The target is the bacterial nitrite reductase small subunit, NirD.

Target sequence: MNAVVSESNDWLEIGKIEDIPKLGSRVVKRAEGDIAIFRNSDNEVFALLNRCPHKGGPLSEGIVYGKTVTCPMHNWCLGLNNGEAVAPDEGCTPTYPIKIEGEKVFLSLQQQNDCEAETE

Starting binder sequence: GMTLKDIKENKELRELYEKADIYRIYSEGDVSIVFFAEKVKKKYYLIETILLFKGEIVGRATMIREFKSEKDLENFMDMKAKQYLKLFVRKFSQ

Predicted complex (target, then binder):
Amino acid sequence: MNAVVSESNDWLEIGKIEDIPKLGSRVVKRAEGDIAIFRNSDNEVFALLNRCPHKGGPLSEGIVYGKTVTCPMHNWCLGLNNGEAVAPDEGCTPTYPIKIEGEKVFLSLQQQNDCEAETE
Amino acid sequence: GMTLKDIKENKELRELYEKADIYRIYSEGDVSIVFFAEKVKKKYYLIETILLFKGEIVGRATMIREFKSEKDLENFMDMKAKQYLKLFVRKFSQ
């Protein structure tokens, strides 16, 4: 049995990079769980489930610095690129692919990392 | 450490300062944390937290956290500033 090629990913145009505050985020609301879209000082864009793996804190309200976000509840730092808690904490939150074409931002809802979302 | 003059000289910080009813600056070494809060009726709302390194904005969080008194807001800002300074002073020293 052959693996399915990833070309089946659907890209959703969610807006422009300028719609995302620098060092900030915007939230894509979904019944399956909100997705936070972050923009750092280098204009890199990342998408994570808007739920900290520790106690479900809203990552969209966290301090964005470089390639990390610090959850406001208990200060867990998560890598924006991989959704993983920075040591010594352990845990992860789902990440989703982002594609930038010109000024347009596209989101794929096909989860990028091997993380299963945790609930509290 | 960072002062009100520094806030007013930075366009982005000045704009936040002008909207805020309350601000606080906390510094340790080259790291500063600045909070901006608003009072609406009888309640207090923490709105912005700014992380600076060597006078440059390097991190930011936007939140709306409600407090029933100015004292509760001040205690929270003191606590979070200590936590953030410990975290980021260590991070930036590496």
């Amino acid at each position: 049995m052959n693996a399915v090629v990833s070309e089946s990913n659907d890209w959703l145009e969610i807006g422009k990079i300028e719609d995302i505050p620098k060092l900030g985020s915007r939230v894509v609301k979904r019944a399956e769980g909100d997705i936070a879209i972050f923009r750092n000082s280098d204009n890199e864009v990342f998408a994570l489930l808007n739920r900290c793996p520790h106690k479900g804190g809203p990552l969209s309200e966290g301090i964005v610095y470089g390639k990390t976000v610090t959850c406001p509840m208990h200060n867990w730092c998560l890598g924006l690129n991989n959704g993983e808690a920075v040591a010594p904490d352990e845990g992860c939150t789902p990440t989703y692919p982002i594609k930038i074409e010109g000024e347009k931002v596209f989101l794929s809802l096909q989860q990028q990392n091997d993380c299963e979302a945790e609930t509290e | 450490g960072m002062t009100l003059k520094d806030i007013k000289e930075n366009k982005e910080l000045r704009e936040l300062y002008e909207k805020a009813d309350i601000y606080r600056i906390y510094s340790e070494g080259d790291v500063s944390i600045v909070f901006f809060a608003e009072k609406v009726k009888k309640k207090y709302y923490l709105i912005e937290t700014i992380l600076l390194f060597k006078g440059e904005i390097v991190g930011r969080a936007t939140m709306i956290r409600e407090f029933k008194s100015e004292k509760d807001l001040e205690n929270f800002m003191d606590m979070k500033a200590k936590q953030y300074l410990k975290l980021f002073v260590r991070k930036f020293s590496q």

All structures and outcomes here are computed, with effects on binding judged from predicted complexes rather than measured.

## Variant 1: position 60

From what the model says, replacing the binder's arginine 60 with methionine likely enhances binding. On the fourth strand, both residues rest against target Leu23 and make a backbone-to-backbone hydrogen bond with target Val64. Binder Thr49 also gains contact with target Ile63. Methionine's flexible, nonpolar chain may suit the leucine better than a bulky charged tip does. Met60 is carried forward into the running best.

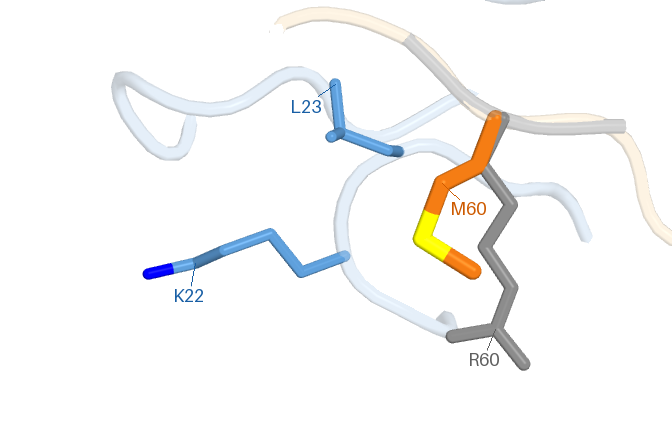
Arginine 60 to methionine beside target Lys22 and Leu23, with the old side chain gray, the new one orange and target residues blue. The close-ups each come from a single predicted structure, whose polar contacts are dashed; the discussion ignores those that don't recur across predictions.

## Variant 2: position 80

With lysine 80 to isoleucine, the binder is predicted to hold the target far less firmly than the running best does. From the third helix, Lys80 hydrogen-bonds to target Asn75 and the backbone of target Pro72. Isoleucine can only lean against the proline. New contacts elsewhere, including a salt bridge from binder Arg65 to target Glu61, apparently cannot make up for the lost bonds. Lys80 stays.

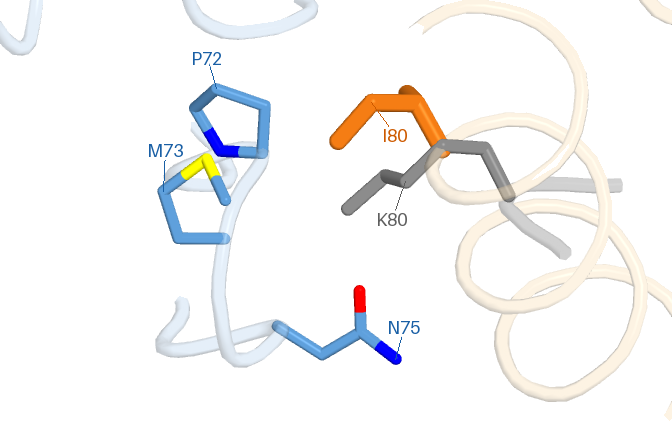
Lysine 80 to isoleucine, with target Pro72, Met73 and Asn75.

## Variant 3: position 83

The binder is altered by changing glutamine 83 to aspartate, and its modelled grip loosens greatly. Gln83, on the third helix, hydrogen-bonds to target Asn75, whereas aspartate keeps no consistent contact. The binder shifts on the target, bringing its Ile50 and Leu52 against target Ile63 and losing the bond from its Lys80 to target Pro72. Aspartate is shorter and cannot donate a side-chain hydrogen bond, either of which could matter. Gln83 is kept.

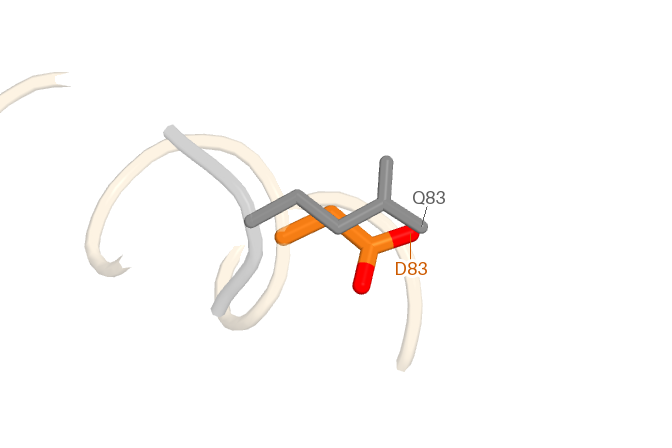
Glutamine 83 to aspartate, with the old binder laid onto the new pose and no target residue near enough to draw.

## Variant 4: position 51

The variant carrying leucine 51 to phenylalanine has much lower predicted affinity than the running best. Leu51, on the binder's third strand, nestles against target Ile63 and Tyr65. With phenylalanine, the model cannot place the binder reliably, so no new contacts can be read. The larger, rigid ring may crowd a space that fits leucine. The replacement is dropped.

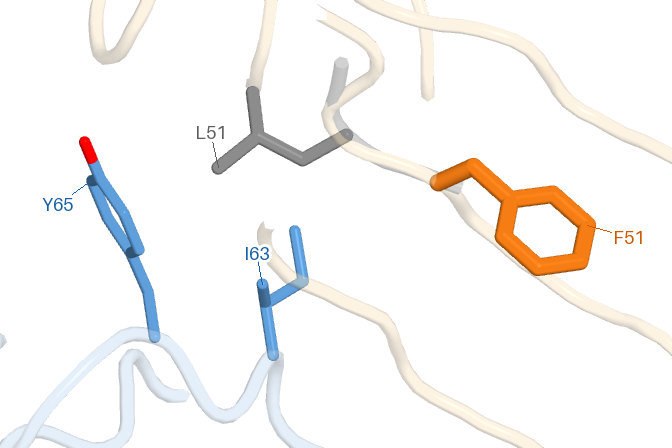
Leucine 51 to phenylalanine, with target Ile63 and Tyr65.

## Variant 5: position 88

Changing phenylalanine 88 to leucine sharply diminishes predicted binding. Phe88 reaches from the binder's third helix to cover target Ile63, and the leucine variant yields no trustworthy complex. Both side chains are hydrophobic, so the ring's size and flat shape probably matter, whether for covering the target or for supporting the binder's own fold. Phe88 remains.

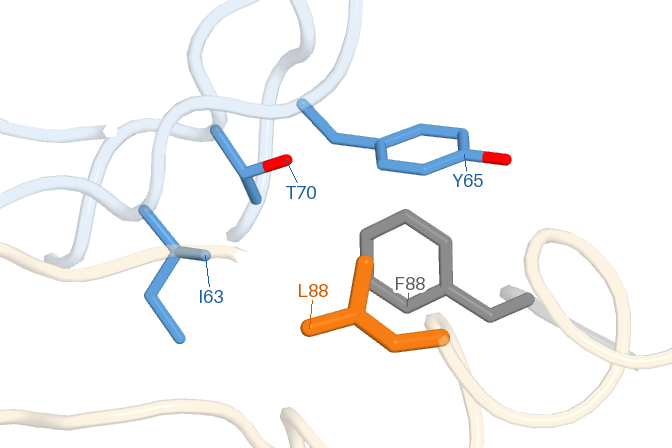
Phenylalanine 88 to leucine, with target Ile63, Tyr65 and Thr70.

## Variant 6: position 61

According to the model, alanine 61 to serine likely weakens binding a great deal. Ala61, on the binder's fourth strand, lies against target Gly62 and Ile63. Serine keeps the Ile63 contact and hydrogen-bonds to the backbone of target Glu61, but no longer rests on Gly62. The binder's Arg65 also pairs with that glutamate. Burying a hydroxyl in this close fit may cost more than the new bonds return. Ala61 is retained.

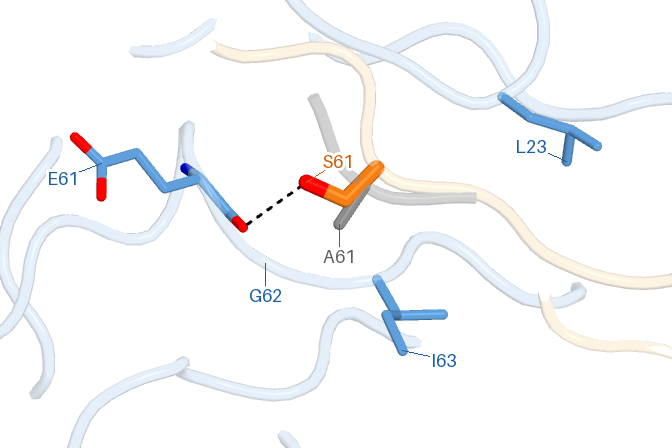
Alanine 61 to serine, with target Leu23, Glu61, Gly62 and Ile63.

## Variant 7: position 59

With glycine 59 to arginine, the binder is expected to hold the target much less firmly. Gly59, on the fourth strand, only grazes target Leu23, Ile63, Val64 and Tyr65. The arginine variant has no dependable placement. Glycine's lack of a side chain may be what lets this strand approach the target, so light contact need not mean spare room. Gly59 stays.

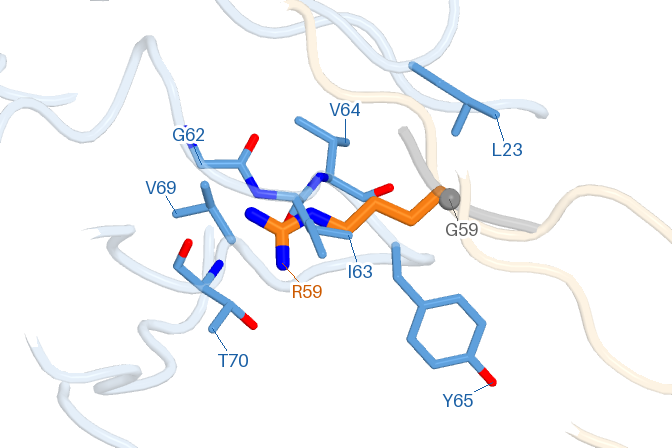
Glycine 59 to arginine, laid onto the earlier design's pose, with target Leu23, Gly62, Ile63, Val64, Tyr65, Val69 and Thr70.

## Variant 8: position 61

The binder is altered by changing alanine 61 to aspartate, which greatly loosens its predicted grip. In place of alanine's fit against target Gly62 and Ile63, the model offers no credible arrangement. A carboxylate would be costly to bury here and might be repelled by target Glu61. Together with the serine result, this suggests a preference for a small, nonpolar side chain. The running best keeps Ala61.

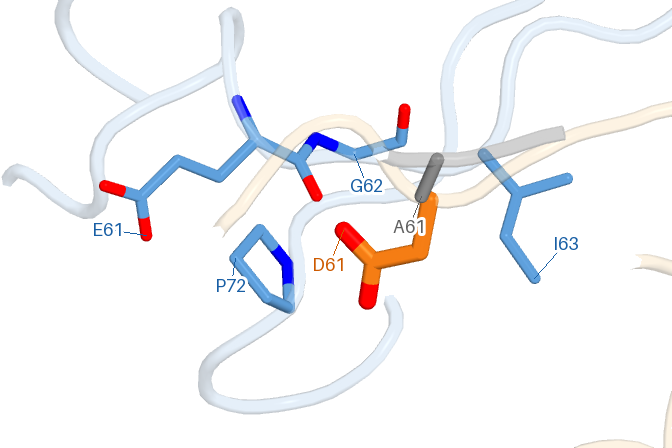
Alanine 61 to aspartate, laid onto the earlier design's pose, with target Glu61, Gly62, Ile63 and Pro72.

## Variant 9: position 51

For the variant with leucine 51 to alanine, computed affinity is far below that of the running best. Leucine touches target Ile63 and Tyr65, but alanine makes no lasting contact, even as binder Arg65 gains its salt bridge to target Glu61. Since phenylalanine also fares poorly, the position seems to need an intermediate size that fills the space without crowding it. Leu51 is kept.

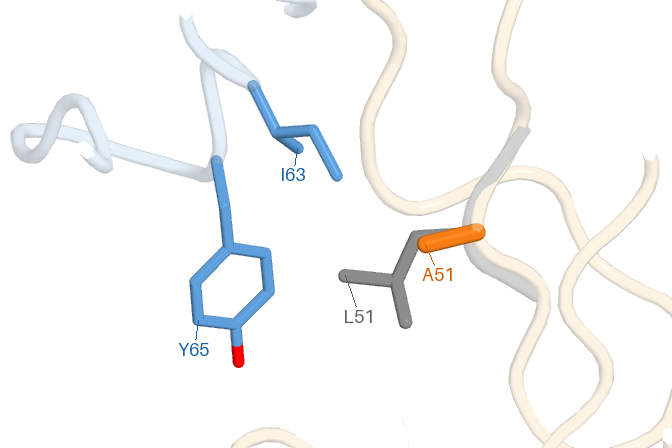
Leucine 51 to alanine, with target Ile63 and Tyr65.

## Variant 10: position 84

Replacing tyrosine 84 with histidine strongly diminishes modelled binding. Tyr84 sits one helical turn from Phe88 in the binder and likewise presses against target Ile63. With histidine, the binder's position becomes uncertain. The smaller, more polar ring is plausibly a poor cover for an isoleucine, so aromatic character alone appears insufficient. Tyr84 remains.

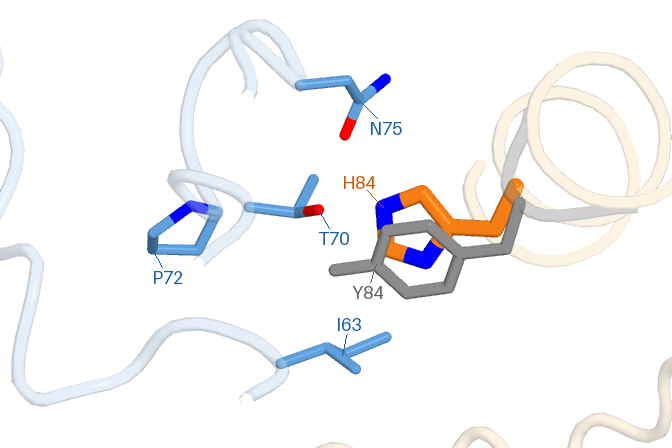
Tyrosine 84 to histidine, laid onto the earlier design's pose, with target Ile63, Thr70, Pro72 and Asn75.

## Variant 11: position 63

From what the model says, methionine 63 to isoleucine likely reduces binding by a wide margin. Both residues lie against target Glu61 from the binder's fourth strand, and no other contact changes, so the contacts do not explain the result. Methionine's reach and flexibility may allow a fit that the shorter, branched isoleucine cannot match. Met63 stays.

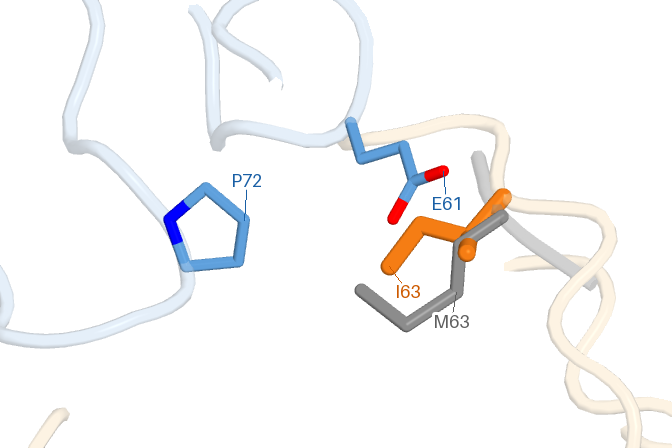
Methionine 63 to isoleucine, with target Glu61 and Pro72.

## Variant 12: position 60

With methionine 60 to isoleucine, the binder holds the target far less firmly in the prediction. Isoleucine still touches target Leu23, but the backbone hydrogen bond to target Val64 disappears, as does the contact between binder Thr49 and target Ile63. Arginine and methionine both allow that bond, so branching next to the backbone may disturb the alignment of the two strands. Met60 is retained.

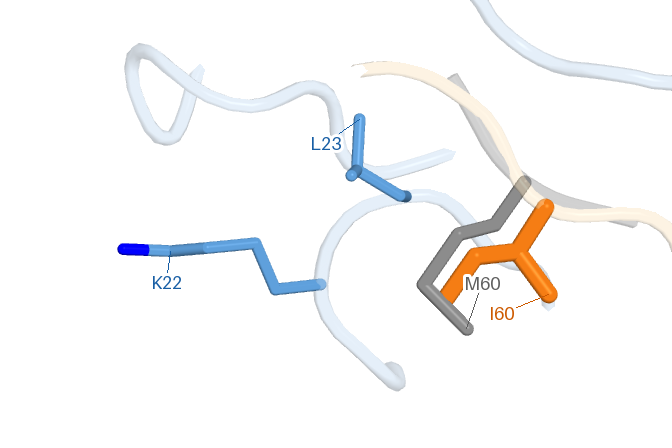
Methionine 60 to isoleucine, with target Lys22 and Leu23.

## Variant 13: position 83

The binder is altered by changing glutamine 83 to arginine, and its computed grip becomes much looser. Glutamine's bond to target Asn75 gives way to a backbone-mediated one, and arginine also bonds to the backbone of target Met73. Binder Leu87 moves from target Cys77 to Asn75, and the Arg65 salt bridge appears. These contacts offer no clear explanation, but with aspartate also unfavorable, glutamine's length and neutral amide seem the better match. Gln83 stays.

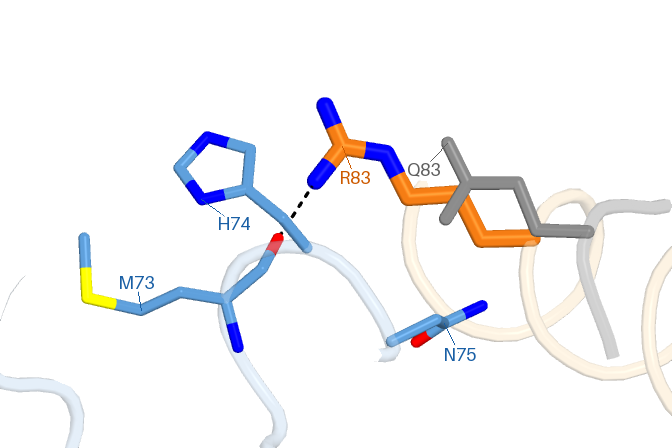
Glutamine 83 to arginine, with target Met73, His74 and Asn75.

## Variant 14: position 58

The variant with valine 58 to phenylalanine has lower predicted affinity than the running best. Either residue meets target Tyr65 from the binder's fourth strand, but the neighbors rearrange. Binder Phe88 gains contact with Tyr65 while binder Phe92 loses it, and binder Leu87 leaves target Cys77. The Arg65 salt bridge forms again. The added ring may compete for a tyrosine that is already well covered. Val58 is kept.

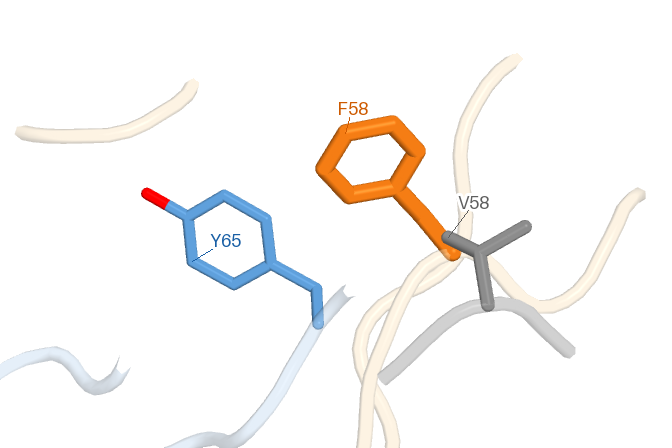
Valine 58 to phenylalanine, with target Tyr65.

## Variant 15: position 80

Changing lysine 80 to glycine severely diminishes predicted binding. The side chain that bonds to target Pro72 and Asn75 is gone, and the model finds no convincing way to seat the binder. Glycine may also destabilize the third helix, although the isoleucine result points to the missing hydrogen bonds as a shared cause. Lys80 remains.

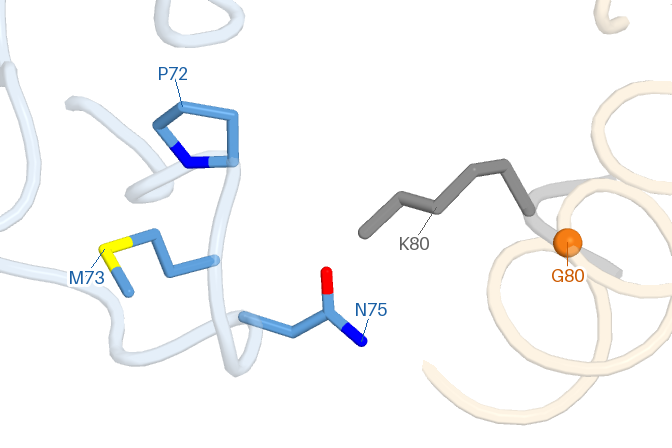
Lysine 80 to glycine, laid onto the earlier design's pose, with target Pro72, Met73 and Asn75.

## Variant 16: position 60

From what the model says, methionine 60 to lysine likely strengthens binding. Lysine preserves the contact with target Leu23 and the backbone bond to target Val64, and adds a hydrogen bond to the backbone of target Lys22. Binder Thr49 and Leu51 lose contact with target Ile63, while binder Arg65 pairs with target Glu61. Lysine probably combines a slender, methionine-like stem with an amine suited to a backbone carbonyl, an opportunity the starting arginine does not take up. Lys60 is carried forward.

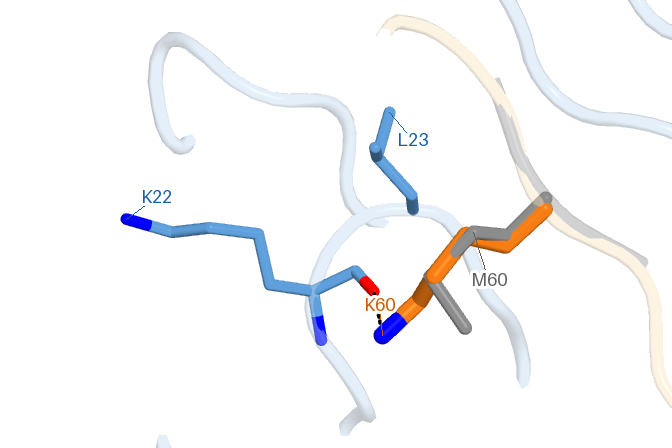
Methionine 60 to lysine, with target Lys22 and Leu23.

## The final design

The overall best is variant 16, which differs from the start only by arginine 60 to lysine. It is predicted to bind far better than the starting design, and its interface is modelled with confidence.

Final binder sequence: GMTLKDIKENKELRELYEKADIYRIYSEGDVSIVFFAEKVKKKYYLIETILLFKGEIVGKATMIREFKSEKDLENFMDMKAKQYLKLFVRKFSQ

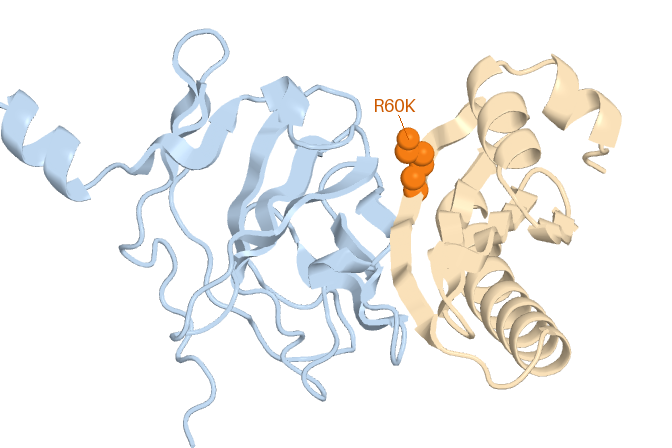
The whole final complex, with the target pale blue, the binder pale orange and the side chain that differs from the start as orange spheres.

## What NirD wants from a binder

The predictions favor a binder strand that approaches the target closely and keeps its backbone bond to target Val64. Binder position 60 does best with a long, unbranched side chain, lysine above all, lying along target Leu23 and reaching the backbone of target Lys22. Beside it, the binder's Gly59 and Ala61 suit the tight fit, with Val58 and Met63 preferred on either side.

Target Ile63 and Tyr65 call for well-fitted nonpolar cover. The binder's Tyr84 and Phe88 lie over the isoleucine, and its Val58, Lys91 and Phe92 meet the tyrosine. Leucine remains the favored size at binder position 51, despite losing its Ile63 contact in the final complex.

The target loop around Pro72 and the adjoining Asn75 favor polar partners, supplied by binder Lys80 and Gln83, while binder Leu87 touches target Cys77. The salt bridge from binder Arg65 to target Glu61 also appears in several variants predicted to be weaker, so it is no sign of improvement by itself.

For the binder, the predictions argue against added bulk at 51, 58 or 59, smaller side chains at 51, 84 or 88, polarity at 61, branching near the backbone at 60 or 63, loss of the amine at 80, and charged replacements at 83.